# Side-chain changes in a minibinder against a PadR family regulator

The target is a PadR family transcriptional regulator from the Terrabacteria group, a member of a family of winged-helix DNA-binding proteins. The sequence used here may represent a single domain.

Target sequence: MSVEDWKSQIKRGTLDFCILLLIKQRSYYGYEIISKLEQYPIVAAKENTIYPLLRRLLKEEYISSSWQESTEGLPPRKYYTLTEKGNEYLNAMSLEWDNLLTAISEIKGELNNGYKYE

Starting binder, 65 residues: SIAREMIEILEPLLERPLKEYRRALSKIRRGESTEEVEREAFLAITEWNRIYDPEKKYEAIEANQ

A model of the two together, with the target as the first chain:
Amino acid sequence: MSVEDWKSQIKRGTLDFCILLLIKQRSYYGYEIISKLEQYPIVAAKENTIYPLLRRLLKEEYISSSWQESTEGLPPRKYYTLTEKGNEYLNAMSLEWDNLLTAISEIKGELNNGYKYE
Amino acid sequence: SIAREMIEILEPLLERPLKEYRRALSKIRRGESTEEVEREAFLAITEWNRIYDPEKKYEAIEANQ
């Protein structure tokens, strides 16, 4: 397994977390999500990757969607909004993410402590 | 005008994805929504937005720095 393969595994395991973090702030339409994630290369993904994730989040009822008309002659867009169930799920994901980061930091610290004694 | 010239340049590129999007929306409004129709709508509007991105205004601000 290459480092690039490992990075892909990280992305696949975290994209839905990133999507939920974005829509917690406000509702988003699909292109906005894609465009925002492109600012962060490790989690950047194209529409063919993002659409199935949104569909899964809708099916699980973590998000909902609604159609909104643009007032500037733009085509109508489907917006995604975080549900109450989705917010509870996101809060649980955030706590476990913090637990993961703490565990990794402690394990890395043990490596450095080993070097200090040598 | 410069604005009219930009619209004329972009319109040929925007026409196909917008037509595809409107076709998918028409099916959805008639109750003919399927997973494939919804996917077609998502991909079409995304292609449209890649050509005409109303959120590019902060890229212009950064370019002026």

The site spans a helical face of the target, including Tyr31, Glu47, Tyr51 and Arg55, and neighboring strands that carry Trp67, Arg77 and Lys78. Between the strands runs a loop containing Leu74, Pro75 and Pro76. The binder meets this surface with its first two helices.

None of these binders has been made or assayed, and all structures and binding outcomes are computed. Each candidate is built from, and compared with, the reference, meaning the best design so far. Swaps always refer to binder positions.

## 1. E35K

Taken on its own, E35K is predicted to disfavor binding strongly. The binder's Glu35, in helix 2, packs against the target's Arg55 and forms a salt bridge with it. The candidate has no reliable modelled pose, so its contacts are unknown, but lysine would replace an attraction with a repulsion between positive charges.

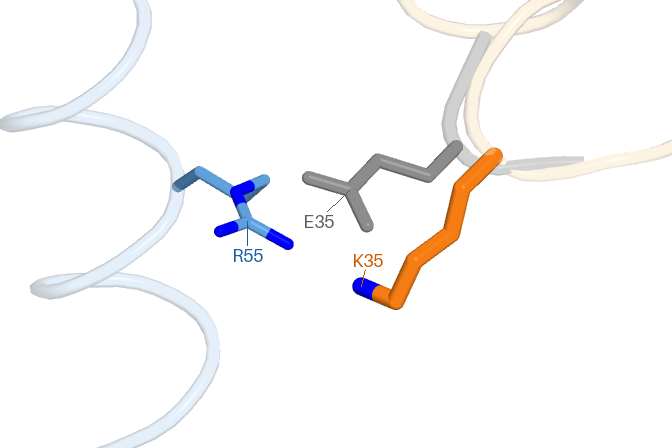
E35K is overlaid on the reference pose near target Arg55, with the old side chain gray, the new one orange and target residues blue. Each close-up shows one of several predicted models, with close polar atoms joined by dashes; a bond that most other predictions lack is treated as absent in the text.

## 2. E35S

The E35S candidate is assessed next, and its predicted binding is far weaker than that of the reference. Again no dependable pose emerges. Serine is short and neutral and would not repel the target's Arg55, which suggests that losing the glutamate is costly in itself.

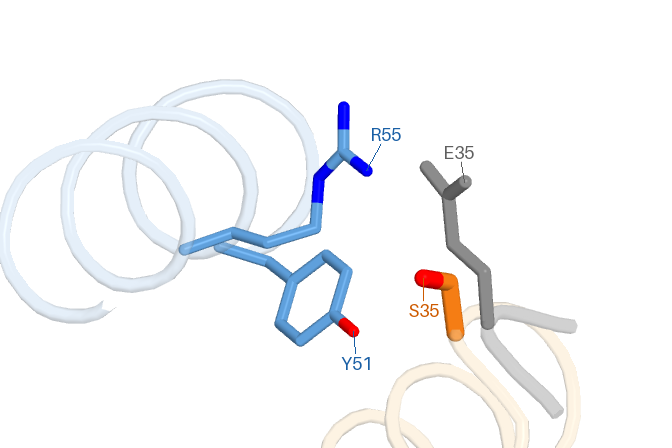
E35S is overlaid on the reference pose near target Tyr51 and Arg55.

## 3. Y21K, I28N and E55I

If we introduce Y21K, I28N and E55I, we see much looser predicted binding. In helix 1 of the reference, Tyr21 rests on the target's Pro75 and Pro76 and hydrogen-bonds to the Pro76 backbone, while Ile28 only grazes the target's Trp67. The binder's Glu55 lies near a like charge, target Glu32. Losing a ring that fits against prolines is a plausible cost, but the candidate's placement is uncertain and the swaps cannot be separated.

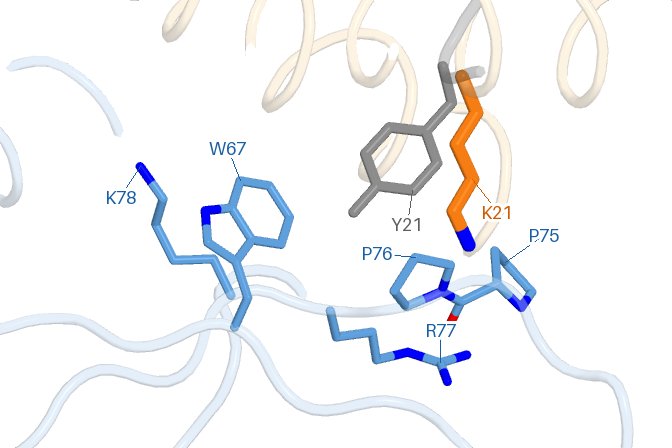
Y21K is overlaid on the reference pose near target Trp67, Pro75 and Pro76.

## 4. R50K

With R50K, binding drops sharply in the model. The binder's Arg50, in helix 2, packs on target Tyr31 and forms salt bridges with target Glu38 and Glu47. Lysine keeps the charge but yields no trustworthy pose. The broad, flat guanidinium group of arginine probably spans these carboxylates in a way that a single amino group cannot.

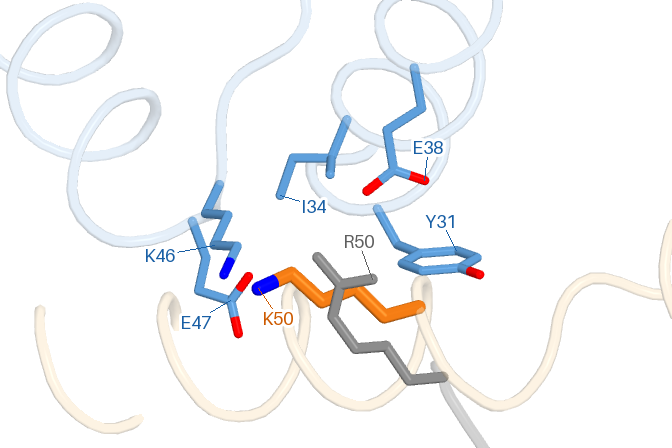
R50K is overlaid on the reference pose near target Tyr31, Glu38 and Glu47.

## 5. L25Y, E35W and E38R

Taken together, L25Y, E35W and E38R are predicted to disfavor binding heavily. The binder's Leu25 normally sits against target Trp67 and Pro76, while its Glu35 and Glu38 pair with target Arg55 and Lys78, respectively. The swaps add bulk, remove both acids and put a positive charge where Lys78 would lie. Any of these might explain why no firm pose is found.

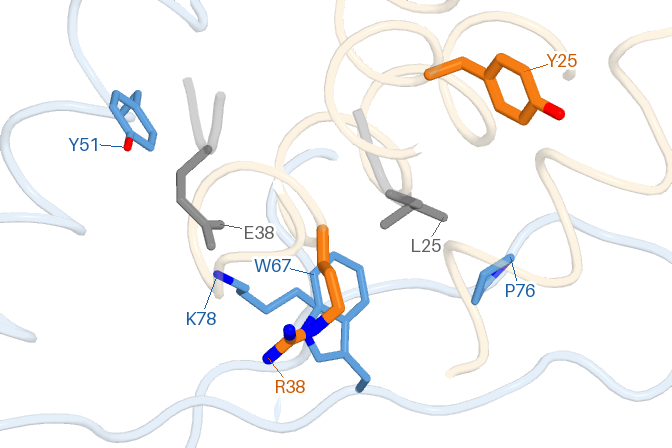
L25Y and E38R are overlaid on the reference pose near target Trp67, Pro76 and Lys78.

## 6. I45Q

For the I45Q candidate, predicted binding is on par with that of the reference. In helix 2, Ile45 packs on target Pro75, whereas Gln45 leans on target Arg77. The binder's Trp48 also gains contact with Arg77, and its Ile28 with target Trp67. The gains and the loss seem to balance, and isoleucine is retained.

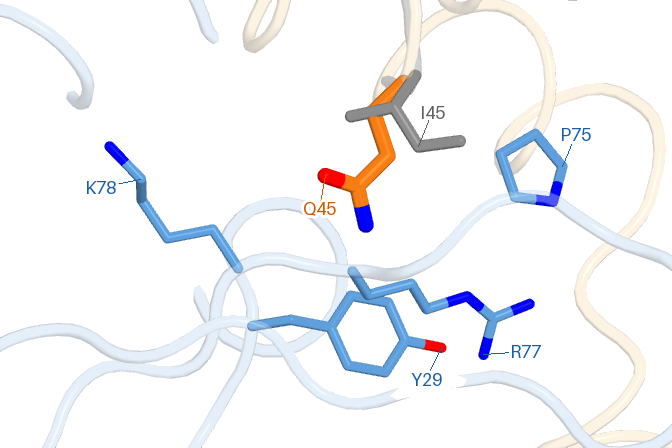
I45Q is shown with target Pro75 and Arg77.

## 7. N49Y

Introducing N49Y gives tighter predicted binding. The binder's Asn49, in helix 2, packs on target Tyr31 and hydrogen-bonds to target Arg77. Tyrosine keeps both interactions, adds packing against target Tyr29 and Arg77, and hydrogen-bonds to the backbone of target Pro75.

Elsewhere, binder Glu55 gains contact with target Tyr31 and Ser35, while binder Leu25 and Asp53 lose touch with target Pro76 and Tyr31, respectively. The benefit likely comes from covering more surface while still offering Arg77 a polar partner. This candidate becomes the reference.

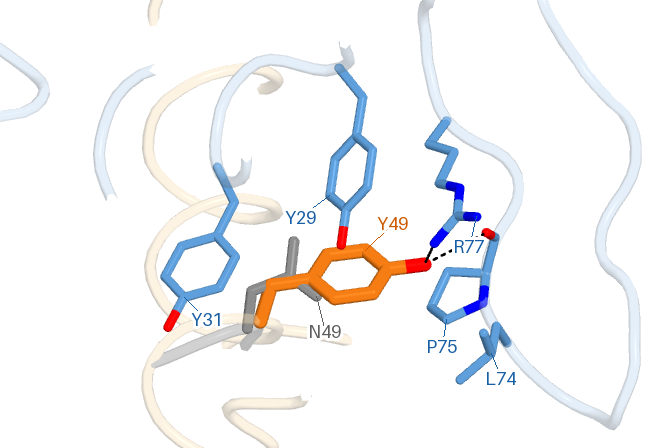
N49Y is shown with target Tyr29, Tyr31, Pro75 and Arg77.

## 8. E38K

With E38K, modelled binding falls steeply. The binder's Glu38, in helix 2, forms a salt bridge with target Lys78, and the swap would set one lysine against another. Repulsion is a reasonable inference, although the candidate cannot be placed with confidence.

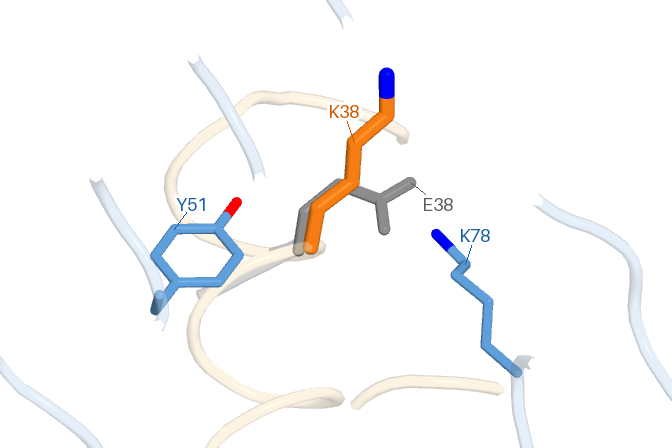
E38K is overlaid on the reference pose near target Tyr51 and Lys78.

## 9. E38G

By itself, E38G is predicted to disfavor binding strongly, and it too leaves the pose unresolved. Glycine brings no opposing charge, so the missing salt bridge to target Lys78 may be explanation enough. However, glycine also tends to destabilize helices, which could contribute.

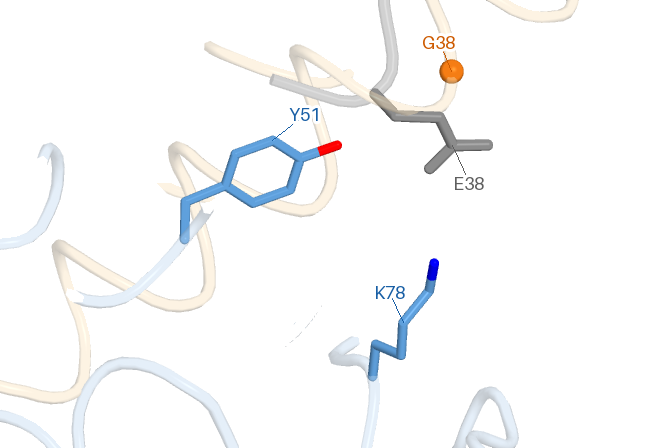
E38G is overlaid on the reference pose near target Tyr51 and Lys78.

## 10. Y21R, R39W and L43M

The candidate carrying Y21R, R39W and L43M has far weaker predicted binding than the reference. Before the swaps, binder Tyr21 lies against target Trp67, Pro75 and Pro76, with its hydrogen bond to the Pro76 backbone. Binder Arg39 packs on target Tyr51, and binder Leu43 on target Glu47. Both helices are thus altered at once, and with no credible pose the loss cannot be assigned to one position.

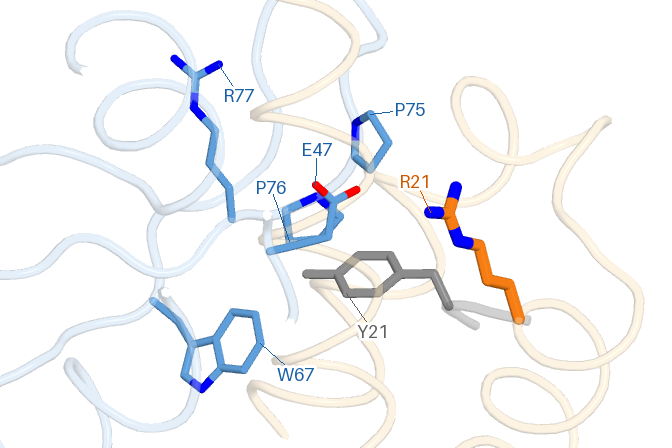
Y21R is overlaid on the reference pose near target Trp67, Pro75 and Pro76.

## 11. R39A, F42E and T46V

If we introduce R39A, F42E and T46V, predicted binding becomes much looser. The binder's Phe42, central to helix 2, packs among target Gly30, Ile34, Glu47, Tyr51 and Leu54. In a shifted pose, Glu42 instead hydrogen-bonds to target Tyr51 and Tyr80 and pairs with target Lys78. Ala39 gives up arginine's packing on Tyr51, while Val46 adds target Tyr31 and Tyr51 to threonine's contact with Glu47.

Meanwhile, binder Tyr21 loses Pro75 and its hydrogen bond to the target loop, and binder Leu25 leaves target Trp67. The new polar contacts seem a poor exchange for the aromatic packing and loop grip, although no swap is isolated.

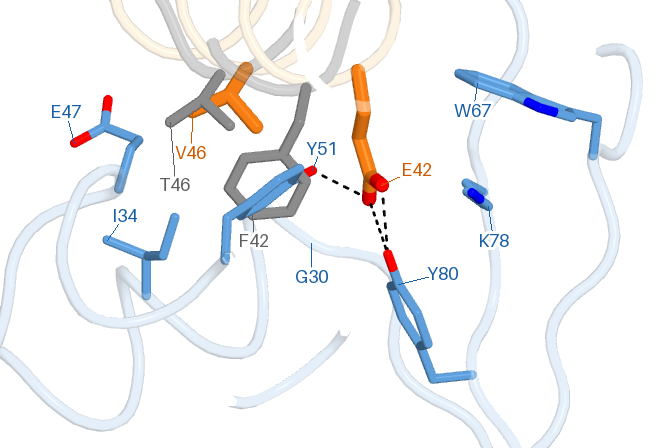
F42E and T46V are shown with target Glu47, Tyr51, Lys78 and Tyr80.

## 12. E35Q

With E35Q, binding drops sharply according to the model. Glutamine has nearly the shape of glutamate and still packs on target Arg55, but it cannot form the salt bridge. The pose shifts, and binder Tyr49 loses its hydrogen bond to the target's Pro75 backbone. Alongside the lysine and serine results, this suggests that position 35 needs the negative charge itself.

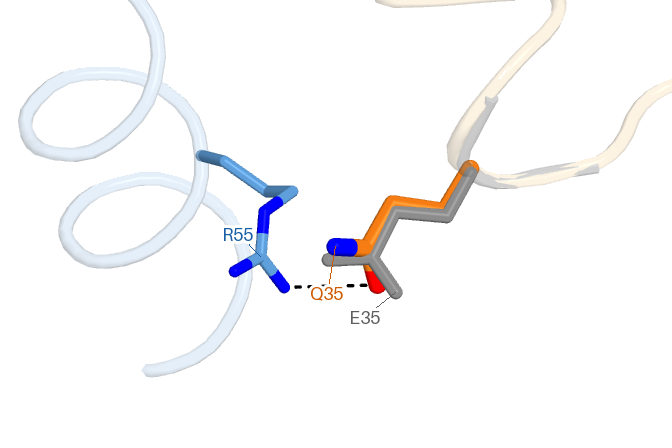
E35Q is shown with target Arg55.

## 13. T46I, Y49D and E59K

In combination, T46I, Y49D and E59K are predicted to favor binding. Where binder Thr46 packs only on target Glu47, Ile46 also reaches target Gly30, Tyr31 and Ile34, a patch suited to a larger nonpolar side chain. Asp49 gives up tyrosine's contacts with target Tyr29 and Pro75, but stays against Tyr31 and forms a salt bridge with target Arg77. Position 59 merely brushes target Gln39, before and after.

Fuller packing and the new charge pair are plausible sources of the gain, but their shares are unknown. All three swaps pass into the new reference.

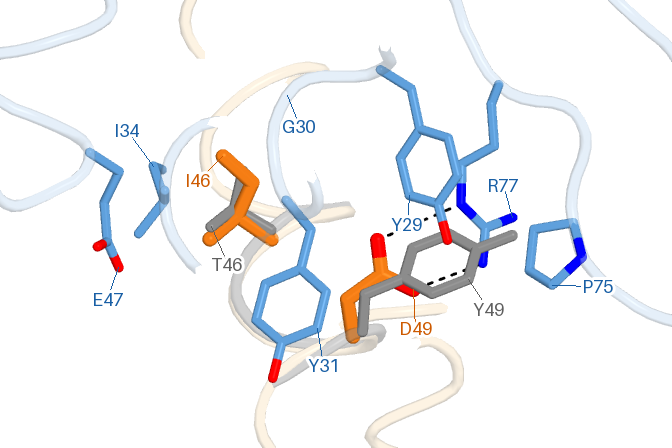
T46I and Y49D are shown with target Gly30, Tyr31, Ile34 and Arg77.

## 14. K27R

For the K27R candidate, predicted binding is far weaker than that of the reference, and no reliable pose is obtained. The binder's Lys27, in helix 1, has no persistent contact with the target, and arginine preserves its charge. The contacts do not explain this result.

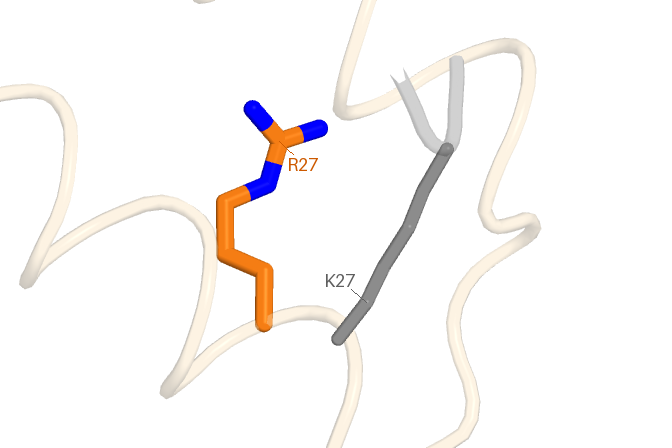
K27R is overlaid on the reference pose, with no target residue near enough to draw.

## 15. E38A

Introducing E38A gives much looser predicted binding, with no settled pose. Alanine suits helices and carries no charge, so it avoids the complications of both glycine and lysine. The loss common to all three swaps is the salt bridge to target Lys78, which makes it the likeliest cause.

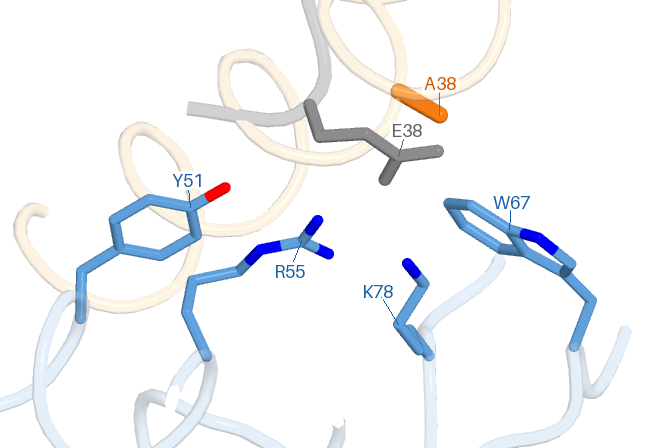
E38A is overlaid on the reference pose near target Tyr51 and Lys78.

## 16. Y21N

With Y21N, modelled binding falls a long way. Binder Asn21 hardly reaches target Pro75 and Pro76, against which tyrosine packs, and the hydrogen bond to the Pro76 backbone disappears. Binder Pro54 also loses contact with target Tyr31. This single swap suggests that the loop needs tyrosine's ring and reach, consistent with the earlier combinations containing Lys21 or Arg21.

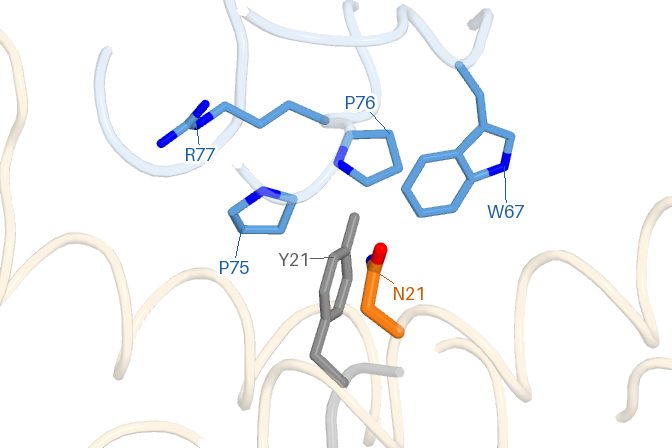
Y21N is shown with target Trp67, Pro75 and Pro76.

## 17. F42Y, L43E and I46L

Taken together, F42Y, L43E and I46L are predicted to disfavor binding strongly. The swaps add a hydroxyl where binder Phe42 meets target Tyr51 and Leu54, put an acid where binder Leu43 rests on target Glu47, and move the branch point of the side chain lying against target Ile34. Crowding, repulsion or poorer fit could each contribute, but no dependable pose is available to distinguish them.

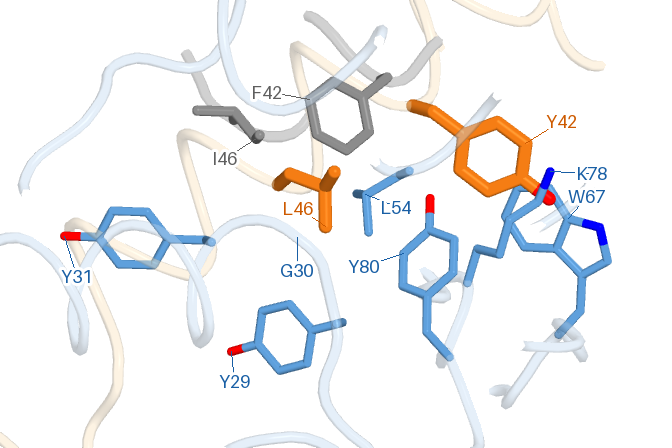
F42Y and I46L are overlaid on the reference pose near target Gly30, Tyr31 and Leu54.

## 18. E55Y

For the E55Y candidate, predicted binding is stronger than that of the reference. Binder Glu55 packs on target Tyr31 but lies close to the negatively charged target Glu32. Tyr55 makes no lasting target contact, and binder Asp53 replaces binder Pro54 against Tyr31. The gain may therefore come from relieving repulsion rather than from the ring. E55I also removes this charge, but its companion swaps in candidate 3 could mask any benefit. E55Y is carried forward.

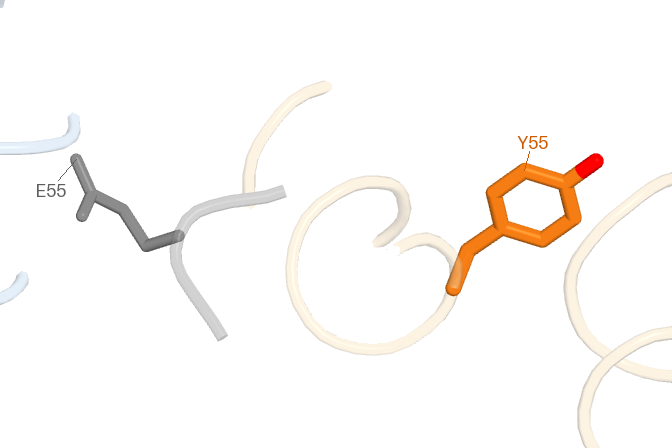
E55Y is shown with the old binder overlaid on the new pose, and no target residue is near enough to draw.

## What the predictions favor

The best design is candidate 18, which differs from the start by T46I, N49D, E55Y and E59K. Its predicted binding is far stronger than that of the starting binder, and its interface is modelled with confidence.

Final binder: SIAREMIEILEPLLERPLKEYRRALSKIRRGESTEEVEREAFLAIIEWDRIYDPYKKYKAIEANQ

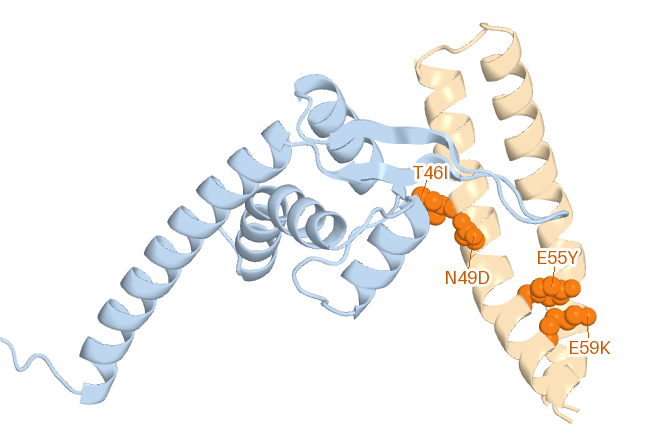
The final complex is shown with the target pale blue, the binder pale orange and the changed side chains as orange spheres.

The predictions favor matching the target's charges closely. Binder positions 35 and 38 call for glutamate, facing target Arg55 and Lys78, and position 50 for arginine, bridging target Glu38 and Glu47. Position 49 suits a partner for target Arg77: tyrosine improves on asparagine, and aspartate serves within a favorable combination.

They also favor aromatic and nonpolar packing. Binder Tyr21 holds the target's proline loop, supported by the binder's Leu18, Leu25 and Trp48, while position 45 accepts isoleucine or glutamine. Binder Phe42 and Ile46 cover the helical face, although neither position is varied alone.

The changes to avoid, on these predictions, are neutralizing or reversing the binder's Glu35 or Glu38, substituting lysine for its Arg50, replacing its Tyr21 with a small polar residue and, for unexplained reasons, K27R. At binder position 55, near target Glu32, the model prefers an uncharged tyrosine to glutamate.